Mutational analysis of a minibinder against a bacterial DUF4326 domain-containing protein

Target, a bacterial DUF4326 domain-containing protein: MGLMDGTPPQRIQRRRVKGWQLPEGAIIVTRPTRWGNPFEVGAMVQQFPGGYAKPYEGSRPPGVYPGDADRPGGYEIRPVADRADAVGLFRAHLLRYPALLIPPIRQHLHGRDLACWCPLTDAYGNPVPCHADVLLRVAAGEEP

Starting minibinder: QSYPELLEALRDYSREELVDGLTAKLFIAPGEEDGGTYFGEGEDDDDEEYEEALRRQRRFLRDARRFVERRLAELPTLEAYREEVARIVLQ

All structures and effects were computed rather than measured, each effect by comparing predicted interfaces.

1. Q1E with L22I lowered computed binding relative to the starting design. Q1, at the binder's N-terminus, had hydrogen-bonded to the backbone of target A99, whereas glutamate held no lasting contact. Position 22, in helix 2, only grazed target L100 with either side chain. The lost hydrogen bond was a plausible cause, although the mutations were not separated. The starting design remained the current lead.

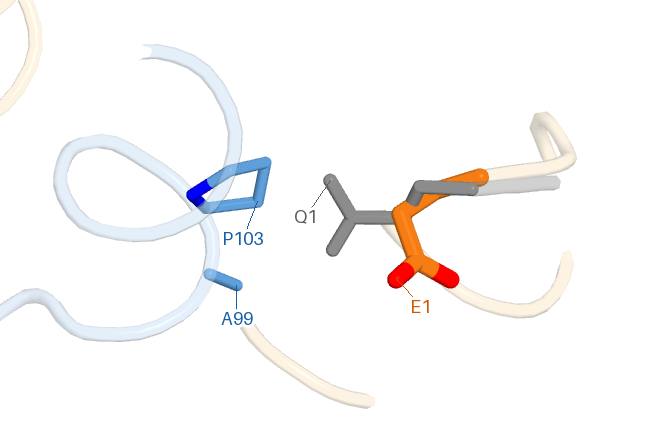
Q1E near target A99 and P103, with the old side chain gray, the new one orange and target residues blue. Throughout, dashed lines are the polar contacts of just the one model drawn; the text counts only contacts that most of the models share.

2. The mutant carrying Y13W and E33S was predicted to bind far more weakly and was dropped. In the loop after helix 1, tryptophan still lay against target R96 and Y97 but lost tyrosine's hydrogen bond to the R96 backbone. Serine gave up the contact of loop residue E33 with target T33. The binder also shifted, losing contacts from its Q1, L10 and E17, perhaps because the larger ring fitted poorly.

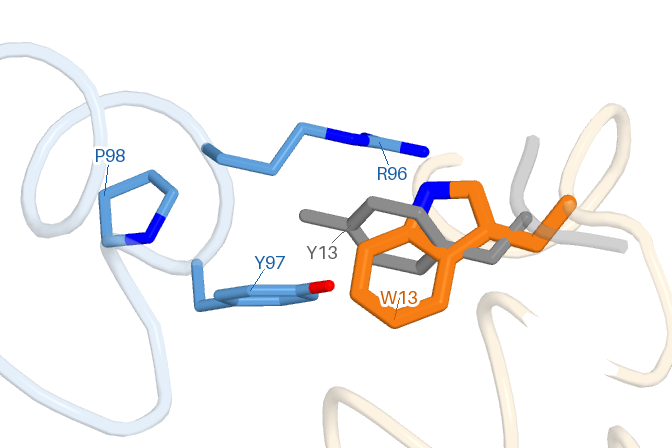
Y13W beside target R96, Y97 and P98.

3. D46N left computed binding essentially unchanged and was not kept. The aspartate, in helix 3, had only brushed target R16, and asparagine made no regular contact, so this peripheral charge seemed dispensable.

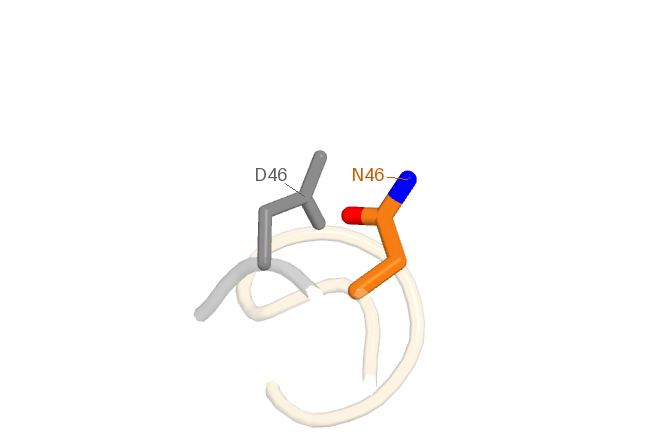
D46N, with the old binder overlaid on the new pose and no target residue near enough to draw.

4. With E17Q, computed binding went down, and the current lead stood. E17, in helix 2, had formed a salt bridge with target R96 and a backbone hydrogen bond with Y97. Glutamine lay against R96 and hydrogen-bonded to its backbone, but could not pair with its charge. Binder Y13 meanwhile moved from R96 toward A99 and L100. The salt bridge thus appeared to matter, possibly also by organizing its neighbors.

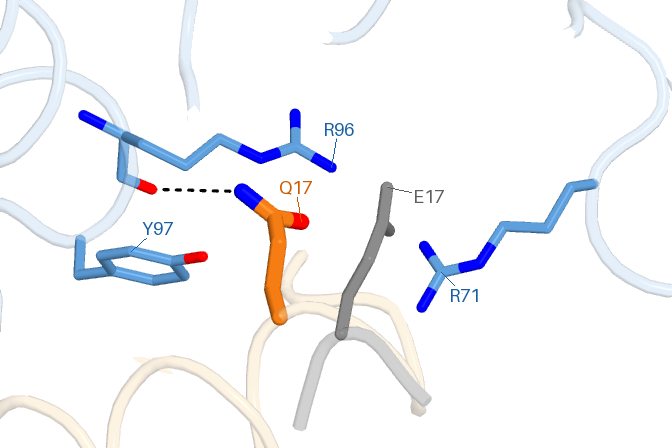
E17Q among target R71, R96 and Y97.

5. D34N made no appreciable difference to predicted binding and was set aside. This loop aspartate had been at the fringe of target I28, and asparagine had no persistent partner. Binder F39 gained contact with that isoleucine, without evident benefit.

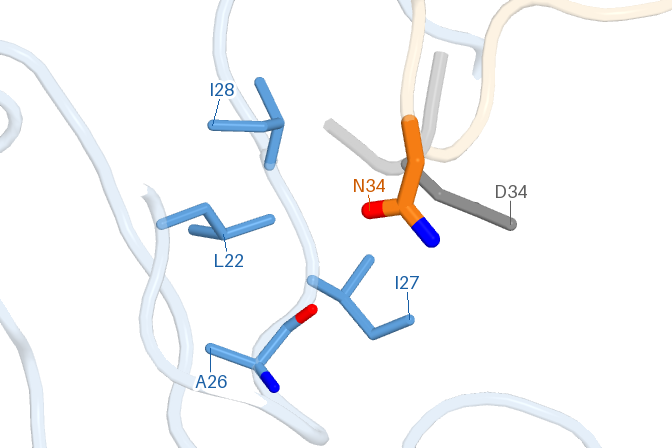
D34N near target L22, A26, I27 and I28.

6. E17I sent computed binding sharply down and was rejected. Isoleucine rested against target R96 and Y97, but both the salt bridge and the hydrogen bond were gone, and binder Y13 again left R96. Glutamate, glutamine and isoleucine thus fared progressively worse, suggesting that the site favored a negative charge and that a polar group was a better substitute than hydrocarbon.

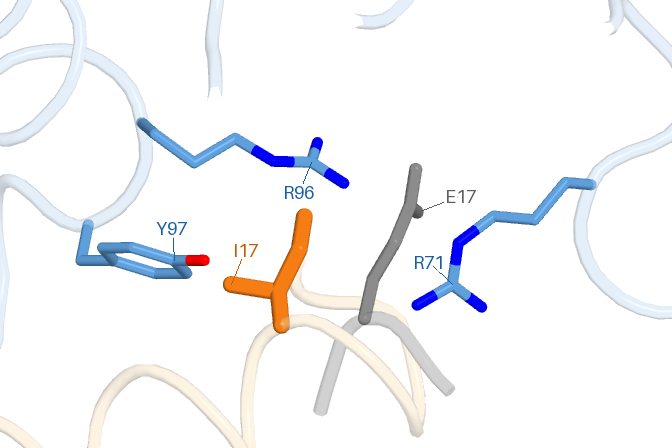
E17I among target R71, R96 and Y97.

7. Combining L10I and I28R gave a mutant predicted to bind much more weakly, so neither was retained. In helix 1, isoleucine scarcely reached target L100, against which leucine had packed. In helix 2, arginine pressed a positive charge against target R34, which isoleucine had only skimmed. The binder shifted, and its Y13, E16 and E17 lost contacts. Charge repulsion, poorer hydrophobic packing or both could have been responsible.

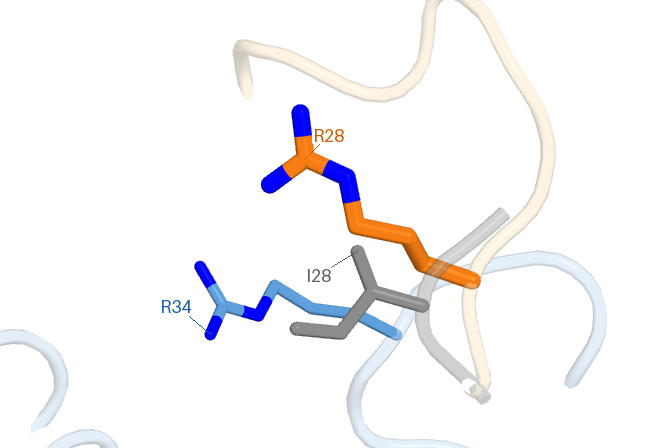
I28R next to target R34.

8. Computed binding fell with Q57D, which was discarded. The glutamine, in helix 3, had hydrogen-bonded to the backbone of target P32 and packed against that residue. Aspartate kept the packing and formed a salt bridge with target R31, but lacked an amide to donate the hydrogen bond. The new charge pair apparently did not repay that loss.

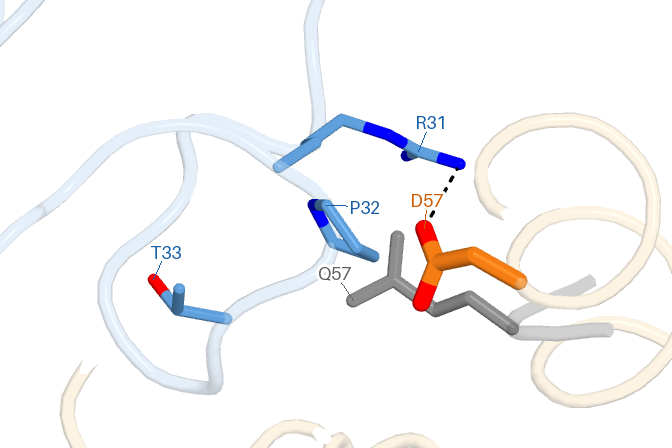
Q57D beside target R31, P32 and T33.

9. The E43Y mutant was predicted to bind about as tightly as the current lead and did not replace it. Glutamate, in helix 3, had lightly touched target V17 and K18, while tyrosine lay against R16. Aromatic rings often pair well with arginine, but this contact brought no discernible gain.

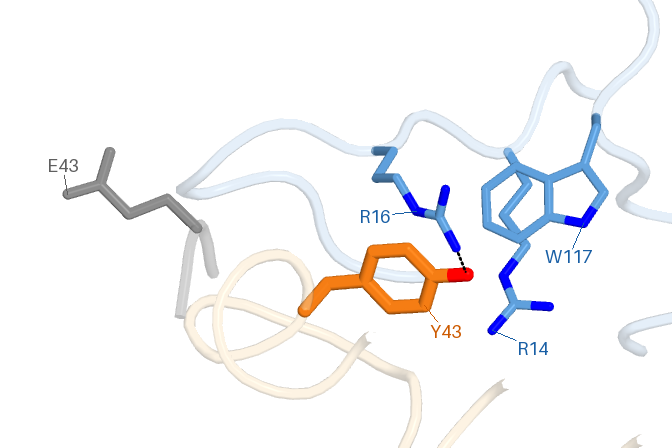
E43Y near target R14, R16 and W117, with the old binder overlaid on the new pose.

10. E33L together with D47A held computed binding level, and the pair was not adopted. Leucine exchanged the loop's contact with target T33 for a glancing one with P32, and alanine removed a salt bridge from helix 3 to target R16. Unless the mutations offset each other, neither original contact contributed much. By inference, Y13W was the likelier cause of the second mutant's decline.

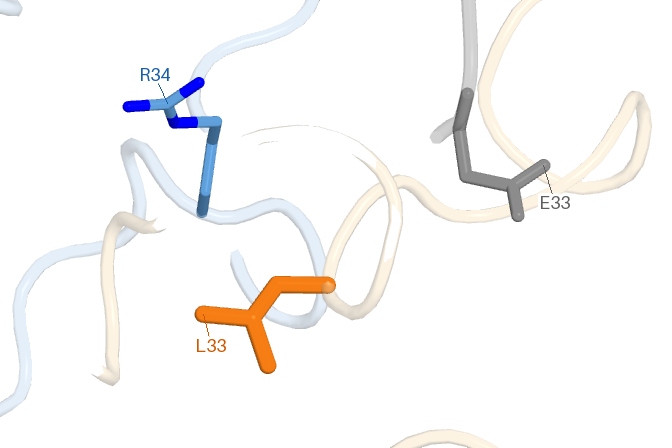
E33L near target R34, with the old binder overlaid on the new pose.

11. D20L drove computed binding far down and was abandoned. D20, in helix 2, had lain against target K54 and formed salt bridges with both K54 and R71. With leucine, the binder could not be placed reliably, so its new contacts were unknown. Leaving these basic residues without their shared acidic partner was the probable cause.

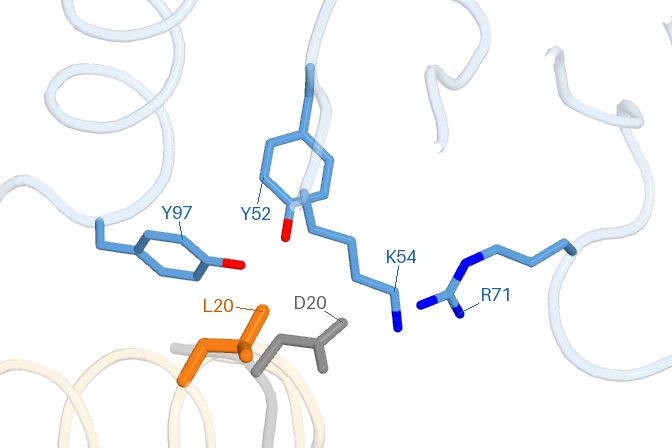
D20L among target Y52, K54, R71 and Y97.

12. With F27V, computed binding went up, and this mutant became the current lead. The phenylalanine, in helix 2, had made only marginal contact with target T33, R34 and G36, and valine just reached R34. The binder shifted, however, bringing its I28 against target L101 and P104 and its Y50 against P32. Removing a bulky, little-used ring may have let the neighboring residues settle onto hydrophobic surface.

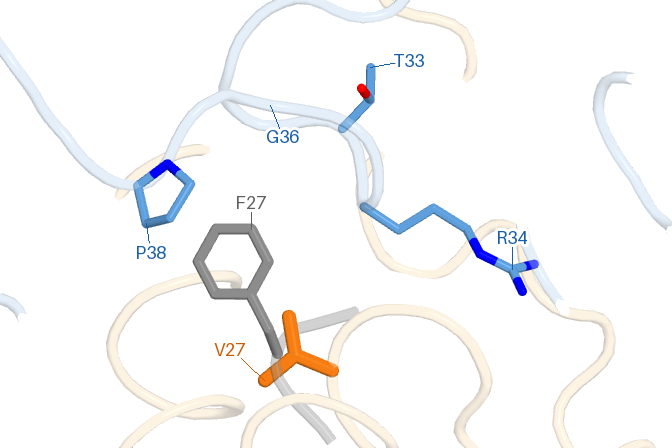
F27V near target T33, R34, G36 and P38.

13. G21Y with L22W, both in helix 2, was predicted to bind far more weakly than the F27V design and was not pursued. Tyrosine packed against target Y97 and L100, where glycine had made little contact, while tryptophan lost leucine's faint contact with L100. The pose changed: binder L10 left L100, and Y13 left Y97 and traded its hydrogen bond to the R96 backbone for another to that residue. The added bulk may have pried these contacts apart, though neither mutation was tested alone.

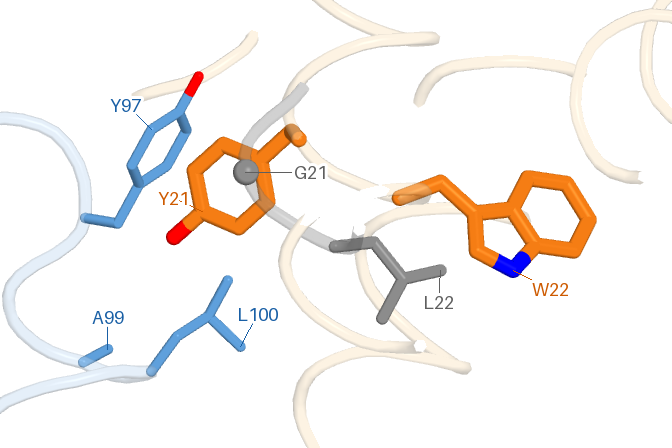
G21Y and L22W near target Y97, A99 and L100.

14. A steep drop in computed binding followed D20M, leaving the current lead in place. Methionine could not reproduce the salt bridges to target K54 and R71, and again no dependable pose emerged. Since a flexible hydrophobic side chain fared like a branched one, the missing charge seemed a better explanation than shape.

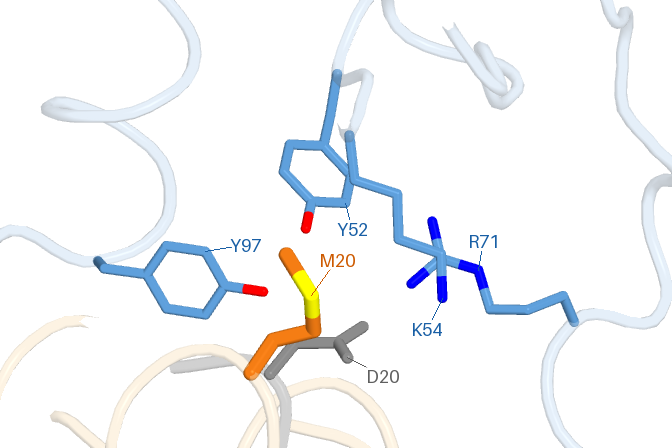
D20M among target Y52, K54, R71 and Y97.

15. The mutant adding K25R and P30H, both in helix 2, was predicted to bind more tightly and took over as the current lead. Lysine had packed against target L100. Arginine kept that contact, hydrogen-bonded to the L100 backbone and also reached P104. Histidine made no stable contact where proline had grazed target R34. As the pose adjusted, binder I28 gained target W35, binder E32 formed a backbone-to-backbone hydrogen bond with R34, and binder E17 swapped its hydrogen bond with Y97 for one with Y52. Arginine's reach, greater backbone freedom without proline, or both might explain the gain.

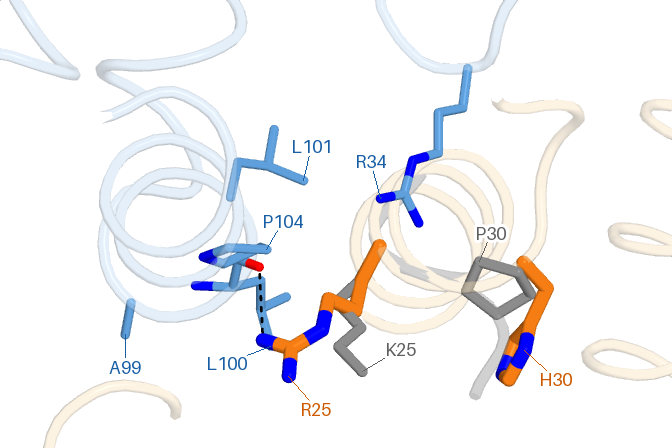
K25R and P30H near target R34, A99, L100, L101 and P104.

16. Computed binding stayed about the same with E8A and D47E, which were left out. Position 8, in helix 1, had no regular target contact before or after. In helix 3, glutamate only brushed target R16 instead of forming aspartate's salt bridge. As with D47A, that bridge appeared expendable.

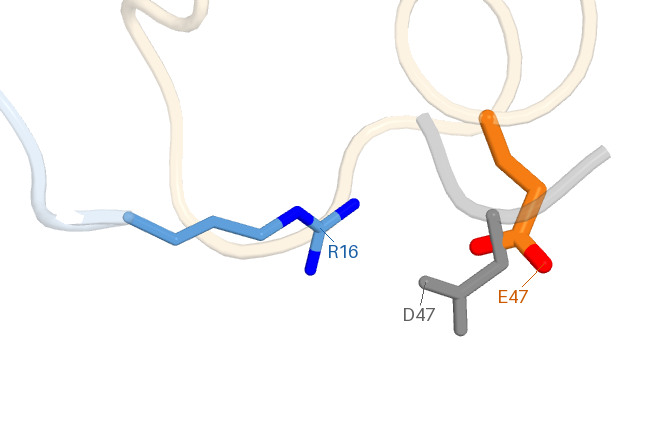
D47E beside target R16.

17. L54M had no clear effect on predicted binding and was not carried forward. Methionine packed against target R31 and P32 just as leucine had, suggesting that this helix 3 position accepted either medium-sized hydrophobic side chain.

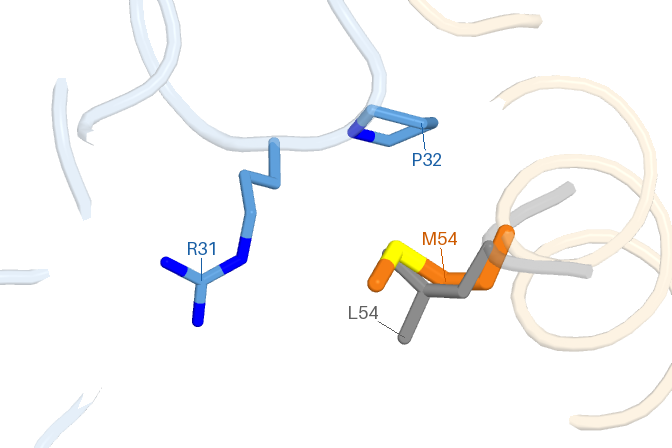
L54M against target R31 and P32.

The best design carried K25R, F27V and P30H, and was predicted to bind more tightly than the start, through a confidently modelled interface.

Final minibinder: QSYPELLEALRDYSREELVDGLTARLVIAHGEEDGGTYFGEGEDDDDEEYEEALRRQRRFLRDARRFVERRLAELPTLEAYREEVARIVLQ

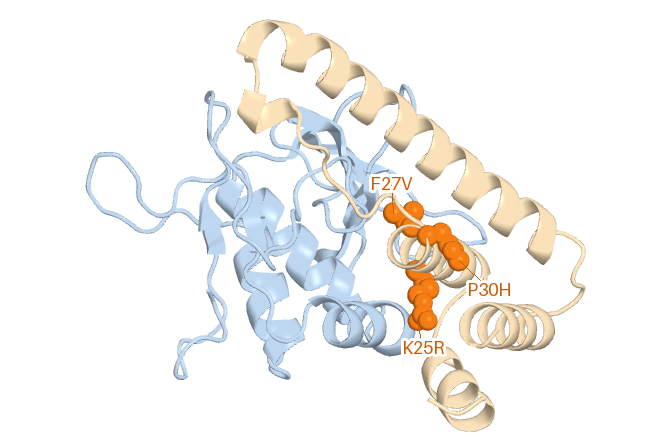
The final complex, with the target pale blue, the binder pale orange and side chains that differ from the start as orange spheres.

The predictions most clearly favored acidic residues on binder helix 2: aspartate at 20, facing target K54 and R71, and glutamate at 17, facing R96. Nearby, they favored keeping Y13 against target R96 and Y97. The target's hydrophobic surface around L100, L101 and P104 was well served by binder L10, I28 and R25, with the smaller valine at 27, although R25 was only introduced alongside H30. At target P32, the predictions favored a hydrogen-bonding glutamine at binder position 57 and accepted leucine or methionine at 54. Binder positions 34, 43, 46 and 47 tolerated the changes tried.

The predictions disfavored removing the charge at binder positions 17 or 20 and trading the backbone hydrogen bond of Q57 for a salt bridge. Less certainly, since these came from paired mutations, they argued against an acidic residue at 1, added bulk at 13, 21 or 22, and a positive charge at 28 facing target R34.